# Side-chain requirements of a minibinder against fusaric acid biosynthesis protein 2

A surface that mixes aliphatic side chains with charges of both signs poses a double problem: a binder must cover the nonpolar groups while leaving the charged ones paired or solvated. The largely helical site considered here, on fusaric acid biosynthesis protein 2 from *Gibberella moniliformis*, presented such a surface to a 64-residue minibinder of three helices.

Target sequence: MASELKEYLVIIPDLPDVLAKRQVLLKPHNQDAAPLVKAGRVPFFGSTLAHHSAEGQQVAENGTVMIIKAESEEEIKEIIRKDIFTIEGVWDFGRLSIWPFKSK

Starting design: SPRLSPEDLQFVRAALRVLRRLRRRGASKEEIERVIRAIRELAEGNPNLRRLVEGAIREFYRDQ

The predicted pose of the binder on its target:
Amino acid sequence: MASELKEYLVIIPDLPDVLAKRQVLLKPHNQDAAPLVKAGRVPFFGSTLAHHSAEGQQVAENGTVMIIKAESEEEIKEIIRKDIFTIEGVWDFGRLSIWPFKSK
Amino acid sequence: SPRLSPEDLQFVRAALRVLRRLRRRGASKEEIERVIRAIRELAEGNPNLRRLVEGAIREFYRDQ
Repeated sequence: MASELKEYLVIIPDLPDVLAKRQVLLKPHNQDAAPLVKAGRVPFFGSTLAHHSAEGQQVAENGTVMIIKAESEEEIKEIIRKDIFTIEGVWDFGRLSIWPFKSK
Repeated sequence: SPRLSPEDLQFVRAALRVLRRLRRRGASKEEIERVIRAIRELAEGNPNLRRLVEGAIREFYRDQ
């Protein structure tokens, strides 16, 4: 029997001092995420910031927030664990937070 | 160069470090080439950054 997809709020902070590494790896990361996004399984994503930046200044990204449709929290842990951002040390897997979620 | 920022220099250093780590952990040739392509795309339109990026890529392959 196929399981239904459920919504989860997913919050994953970055490791310290990774802005340059994040830039290097962003396109590969987006390429890896693309099948899920195309399937409609990531209806929301964005970055957390250390502070808001003035126009023209570098954006101070320090984490990622997503809504992911998945069969379970365990599936989300595997999605995040296998991501190039985790493998190469952009995301702090030990501070991953996953919350069952209901969009309004 | 007056057109290179501190952020550009940090990017080039991070790019070489990422490539070396990929090789150290046994990433496939295809994964490494994908990252190189992304690095080159980010340097498009900035000739001085492109020169530094190509130097870093040459250094990466010289290490083999």

All structures and binding effects were computed, and none was measured experimentally. Each step was applied to the working design, the best obtained up to that point, and compared with it.

## 1. A14I

The A14I substitution would probably have compromised binding severely. In helix 1 of the binder, A14 had rested against target A20, whereas the isoleucine variant could not be placed reliably. A bulkier, β-branched side chain may not have fitted so close an approach. Alanine was retained.

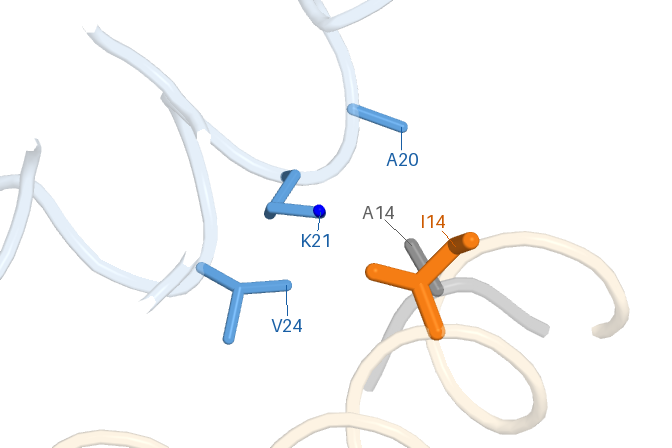
A14I, with the old side chain in gray, the new one in orange, and target A20, K21 and V24 in blue. The close-ups each come from a single predicted structure, whose polar contacts are dashed; the text goes by what most predictions agree on, which may be fewer bonds.

## 2. D8E, Q10I and G55A

After D8E, Q10I and G55A, predicted affinity held. Binder positions 8 and 55 made no persistent target contact before or after, and either residue at position 10 only grazed target A20. Small adjustments elsewhere, including a hydrogen bond from binder R34 to target Q31, brought no net benefit, and the substitutions were dropped.

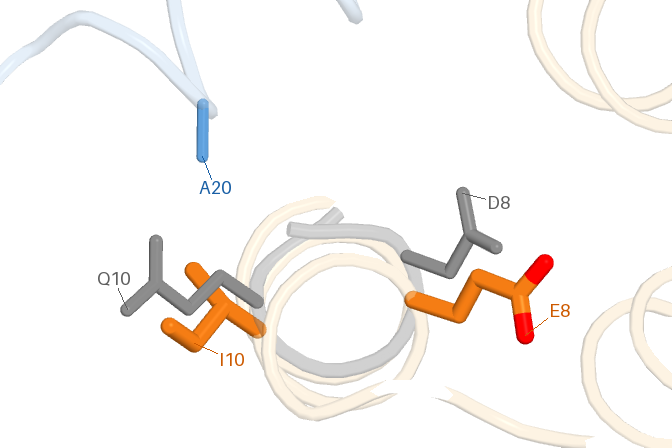
Q10I and D8E, shown with target A20.

## 3. R34Q and V35Y

R34Q with V35Y gave a far worse predicted binder. In helix 2, R34 had lain against target P28 and Q31 and formed a salt bridge with D32, while binder V35 lightly touched target V24, L25, P28 and I84. The variant had no dependable binding mode and was discarded. Lost charge, crowding by tyrosine, or both could have been responsible.

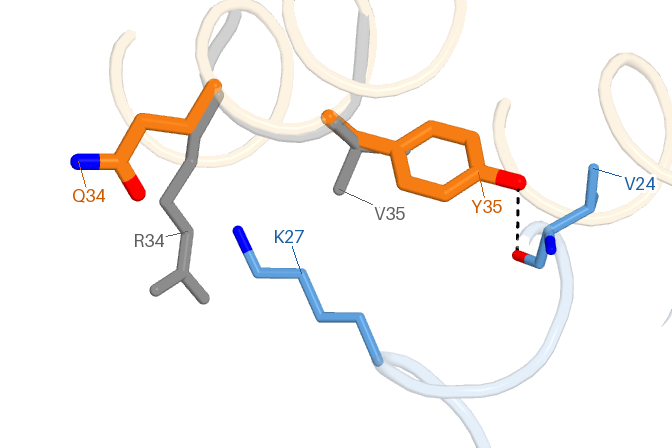
R34Q and V35Y with target V24 and K27, the old binder superimposed on the new pose.

## 4. L22M

The L22M substitution slightly helped predicted binding and entered the working design. Methionine at this helix 1 position touched target E88 more lightly than leucine had. However, binder V18 gained contact with target K21, binder V35 met target L25, and binder R34 hydrogen-bonded to target Q31. The flexible, unbranched side chain perhaps allowed its neighbours to settle more closely.

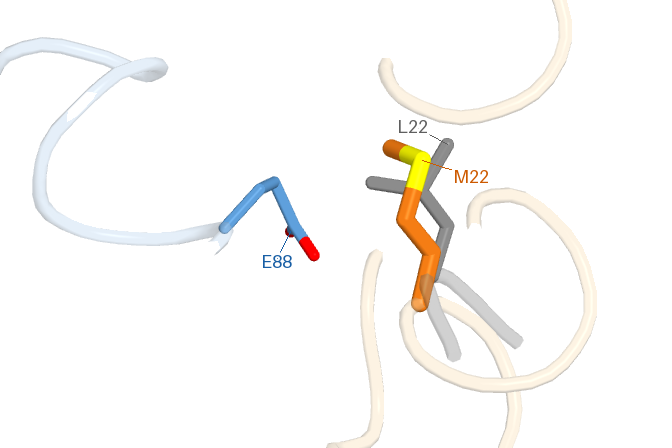
L22M beside target E88.

## 5. Q10I, R50K and A56R

The binding prediction for Q10I, R50K and A56R was essentially no change. Binder position 10 remained at the fringe of target A20, and neither helix 3 position engaged the target. Binder R21 gained a hydrogen bond to the backbone of target E88, while binder R25 lost contact with target I87. The set was not adopted.

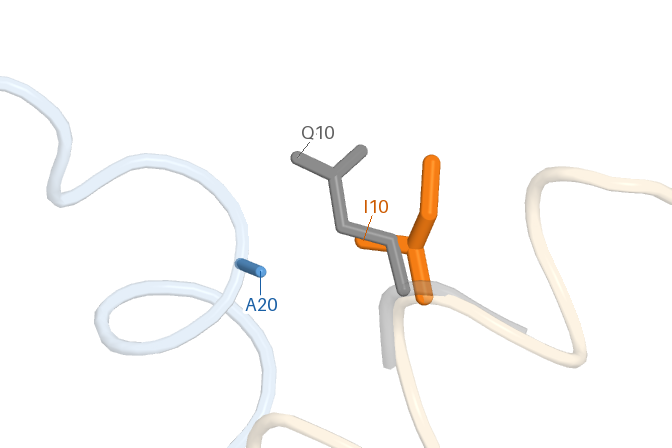
Q10I near target A20.

## 6. Q10I

Made alone, Q10I would probably have left binding unaffected. Glutamine and isoleucine both merely brushed target A20, suggesting that this helix 1 position buried too little surface to reward a hydrophobic side chain. Glutamine stayed.

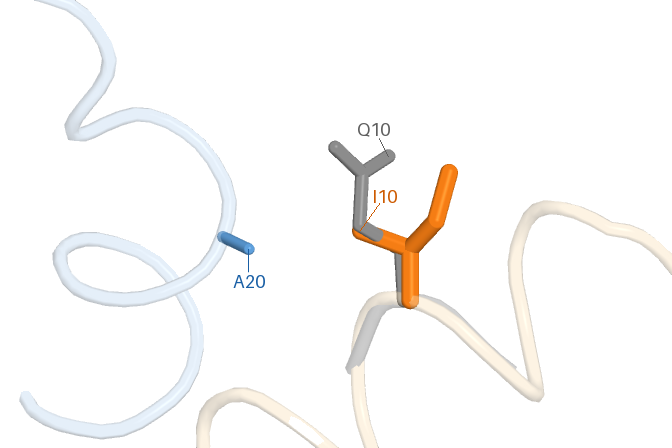
The single substitution Q10I, with target A20.

## 7. E41W

With E41W, computed affinity stayed about level. In helix 2, E41 had formed a salt bridge with target K27, and tryptophan instead lay against that lysine. Packing by the indole ring plausibly compensated for the lost ion pair. The working design kept glutamate.

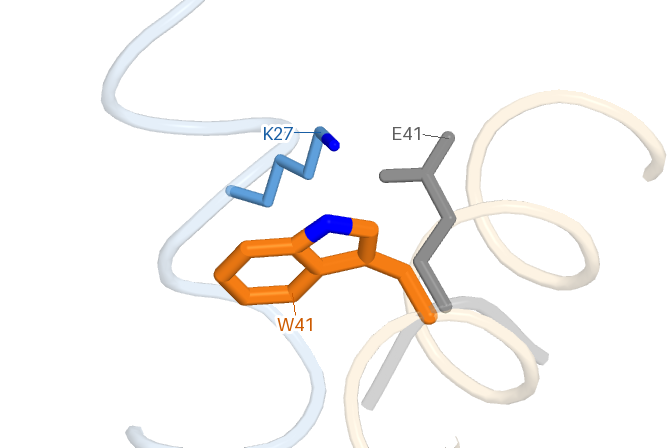
E41W beside target K27.

## 8. F11R, A15E and M22Y

F11R, A15E and M22Y together yielded a much poorer binder in the prediction. Along helix 1, F11 had covered target Q23 and V24, A15 had also met target V24, and M22 had skimmed target E88. No reliable complex emerged, and the variant was rejected. Placing charges against a nonpolar valine was a likely cost, although the tyrosine could also have contributed.

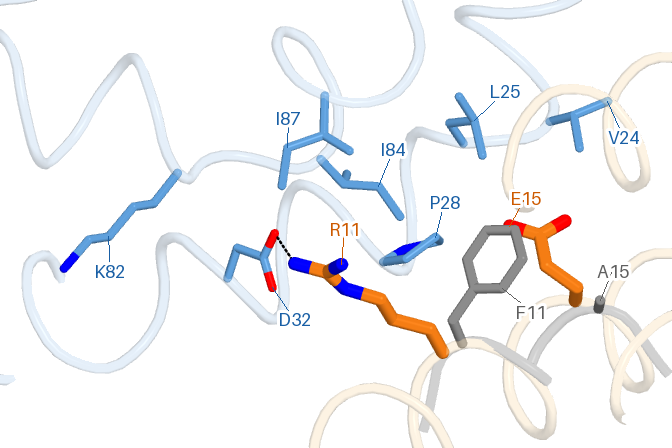
F11R and A15E with target residues including V24, L25, P28 and I84, the old binder overlaid on the new pose.

## 9. E30G and A38S

The E30G and A38S pair helped predicted binding, and both helix 2 substitutions were carried forward. Position 30 had no lasting target contact in either form. Binder A38 had touched target K27 and P28, whereas serine kept only P28. These contacts did not explain the gain.

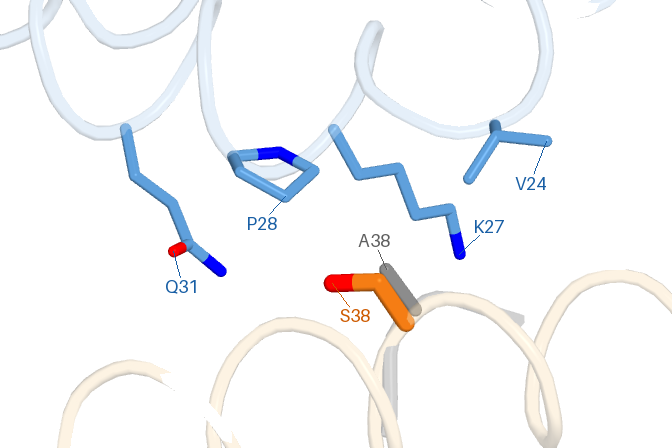
A38S among target V24, K27, P28 and Q31.

## 10. Q10I, K29P and S38A

The computed verdict on Q10I, K29P and S38A was no appreciable change. Binder position 10 still grazed target A20, position 29 stayed out of the interface, and the restored alanine met target P28 as serine had. The hydroxyl therefore seemed dispensable, although the accompanying substitutions prevented a clean test. The working design was unaltered.

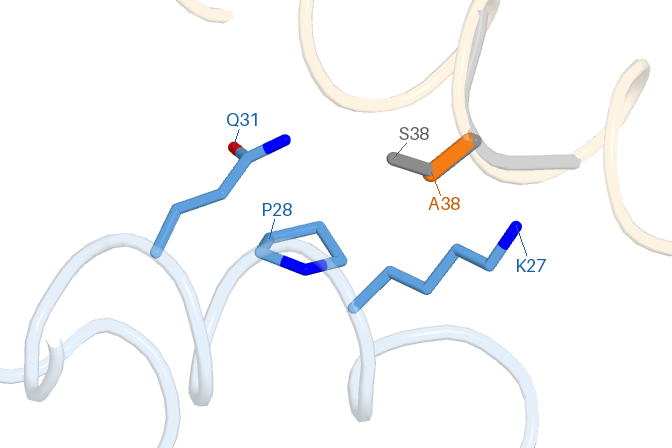
S38A with target K27, P28 and Q31.

## 11. R51E and E59G

R51E and E59G would probably have left binding much as it was. Neither helix 3 position contacted the target steadily before or after, which may explain the tolerance of altered charge. Binder L42 gained contact with target K27, and binder V18 lost contact with target K21. Neither substitution was kept.

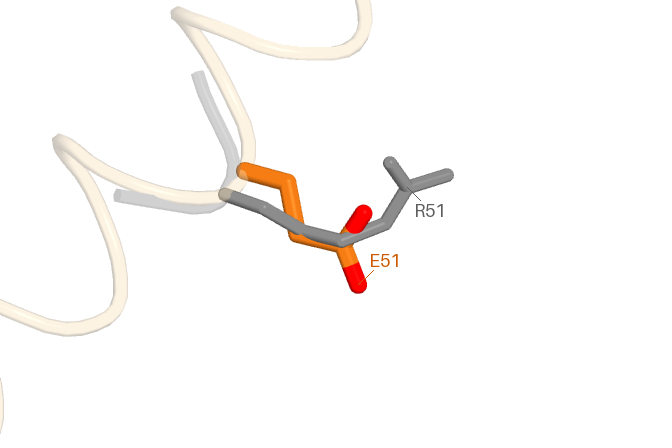
R51E, with no target residue near enough to be drawn.

## 12. F11L, A15S and R50K

As a result of F11L, A15S and R50K, predicted affinity increased, and all three joined the working design. In helix 1, leucine preserved the contacts of phenylalanine with target Q23 and V24, while serine touched V24 less than alanine had. Binder position 50 remained outside the interface. The contacts offered no clear cause, and no single substitution could be credited.

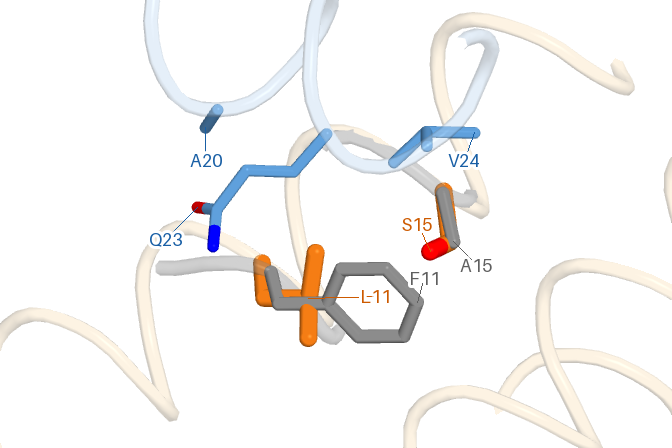
F11L and A15S with target A20, Q23 and V24.

## 13. V18M, R21Y and R34K

V18M, R21Y and R34K produced a far weaker modelled binder. Binder V18 had nestled against target K21, V24 and L25. Binder R21 had paired with target E88 and hydrogen-bonded to the I87 backbone, while binder R34 had paired with target D32 and hydrogen-bonded to Q31 and the P28 backbone.

The variant could not be positioned with confidence and was set aside. Neither tyrosine nor lysine reproduces the hydrogen-bonding geometry of a guanidinium group, and methionine may have crowded the nonpolar centre, but these effects were not separable.

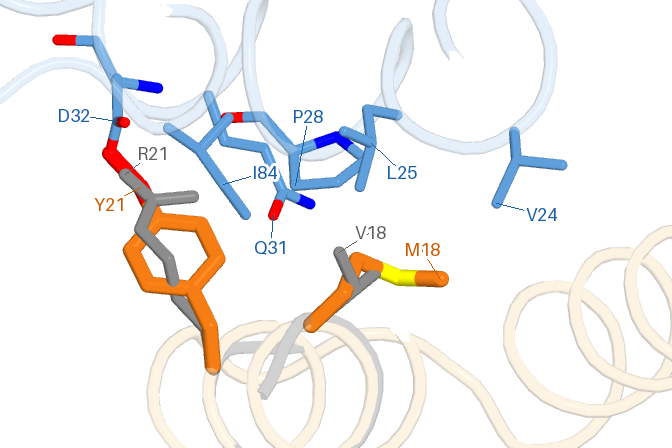
R21Y and V18M with target V24, L25, P28, Q31, D32 and I84, the old binder superimposed on the new pose.

## 14. L9R and L11F

The L9R and L11F pair was neutral for predicted binding and was not retained. In helix 1, position 9 made no sustained target contact, and phenylalanine covered target Q23 and V24 as leucine had. Position 11 thus appeared to accept either hydrophobic residue, which cast doubt on F11L as the sole source of the gain in step 12.

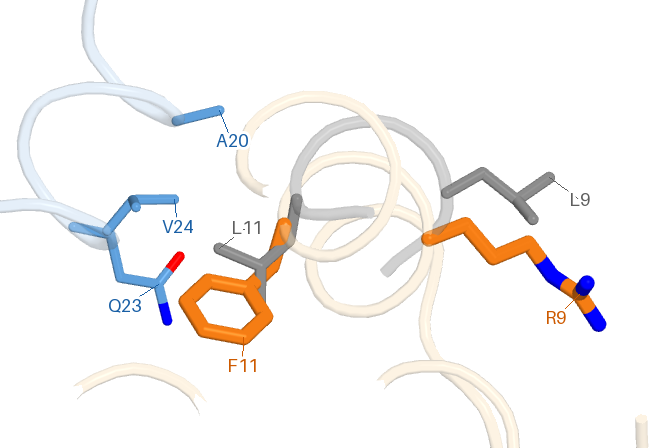
L11F and L9R with target A20, Q23 and V24.

## 15. R25A

The binding prediction for R25A was a large loss. From helix 1, arginine had lain against target I87 and formed a salt bridge with E88, but alanine reached neither. Binder M22 also lost contact with target E88, as did binder R34 with target P28, and new contacts elsewhere did not compensate. This isolated substitution implied that the length, the charge or both mattered, and arginine was retained.

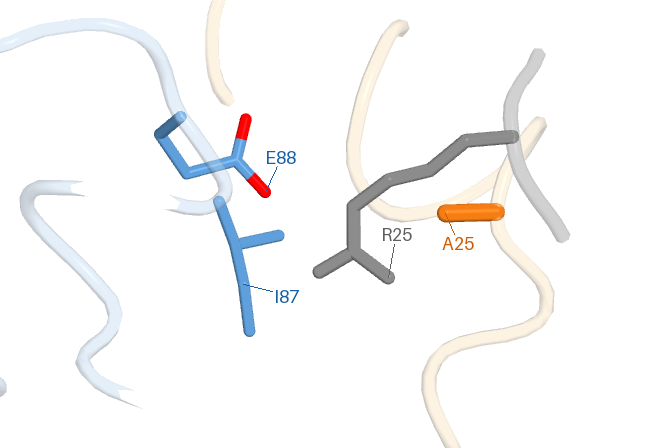
R25A beside target I87 and E88.

## 16. R21N, R34L and L42A

R21N, R34L and L42A would probably have compromised binding. Binder N21 hydrogen-bonded to target E88 but lacked the salt bridge and the bond to the I87 backbone. Binder L34 lay against target K27, P28 and Q31 without the former hydrogen bonds or the ion pair with D32. In helix 2, shortening L42 removed a faint contact with target V24. The lost salt bridges were a plausible but unproven cause, and the variant was rejected.

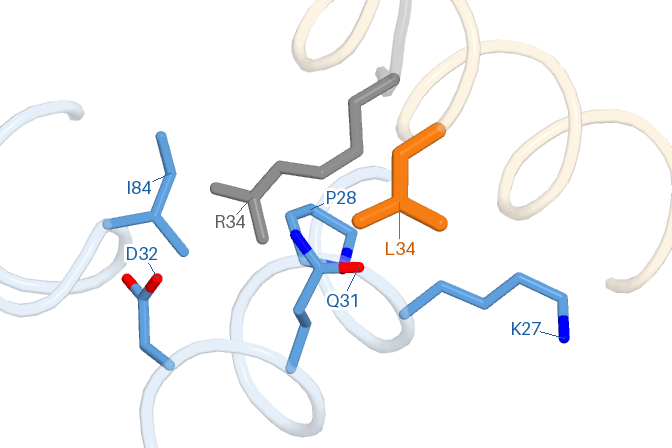
R34L with target K27, P28, Q31, D32 and I84.

## The resulting design and the preferences of the site

The best design was that of step 12, carrying F11L, A15S, L22M, E30G, A38S and R50K. It was predicted to bind far better than the starting design, with a confidently modelled interface.

Final design: SPRLSPEDLQLVRASLRVLRRMRRRGASKGEIERVIRSIRELAEGNPNLKRLVEGAIREFYRDQ

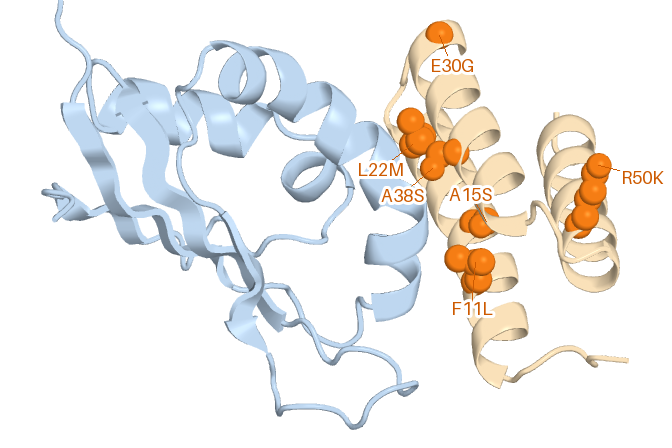
The final complex, with the target in pale blue, the binder in pale orange, and side chains differing from the start as orange spheres.

The predictions favored a compact nonpolar centre on helices 1 and 2. Binder V18, V35 and I39 covered target V24 and L25, supported by leucine or phenylalanine at position 11. Small side chains suited the close approaches: alanine at binder position 14, and alanine or serine at 15 and 38. Around this centre, the models favored arginine, with binder R21 and R25 addressing target I87 and E88, and binder R34 addressing target P28, Q31 and D32. Of these arginines, only R25 was tested alone. Methionine was slightly preferred to leucine at binder position 22, and position 41 accepted glutamate or tryptophan opposite target K27.

The predictions argued against isoleucine at binder position 14 and against truncating R25. Less directly, through combined substitutions, they disfavored replacing R21 or R34, introducing charge at 11 and 15, and adding bulk at 18 or 35.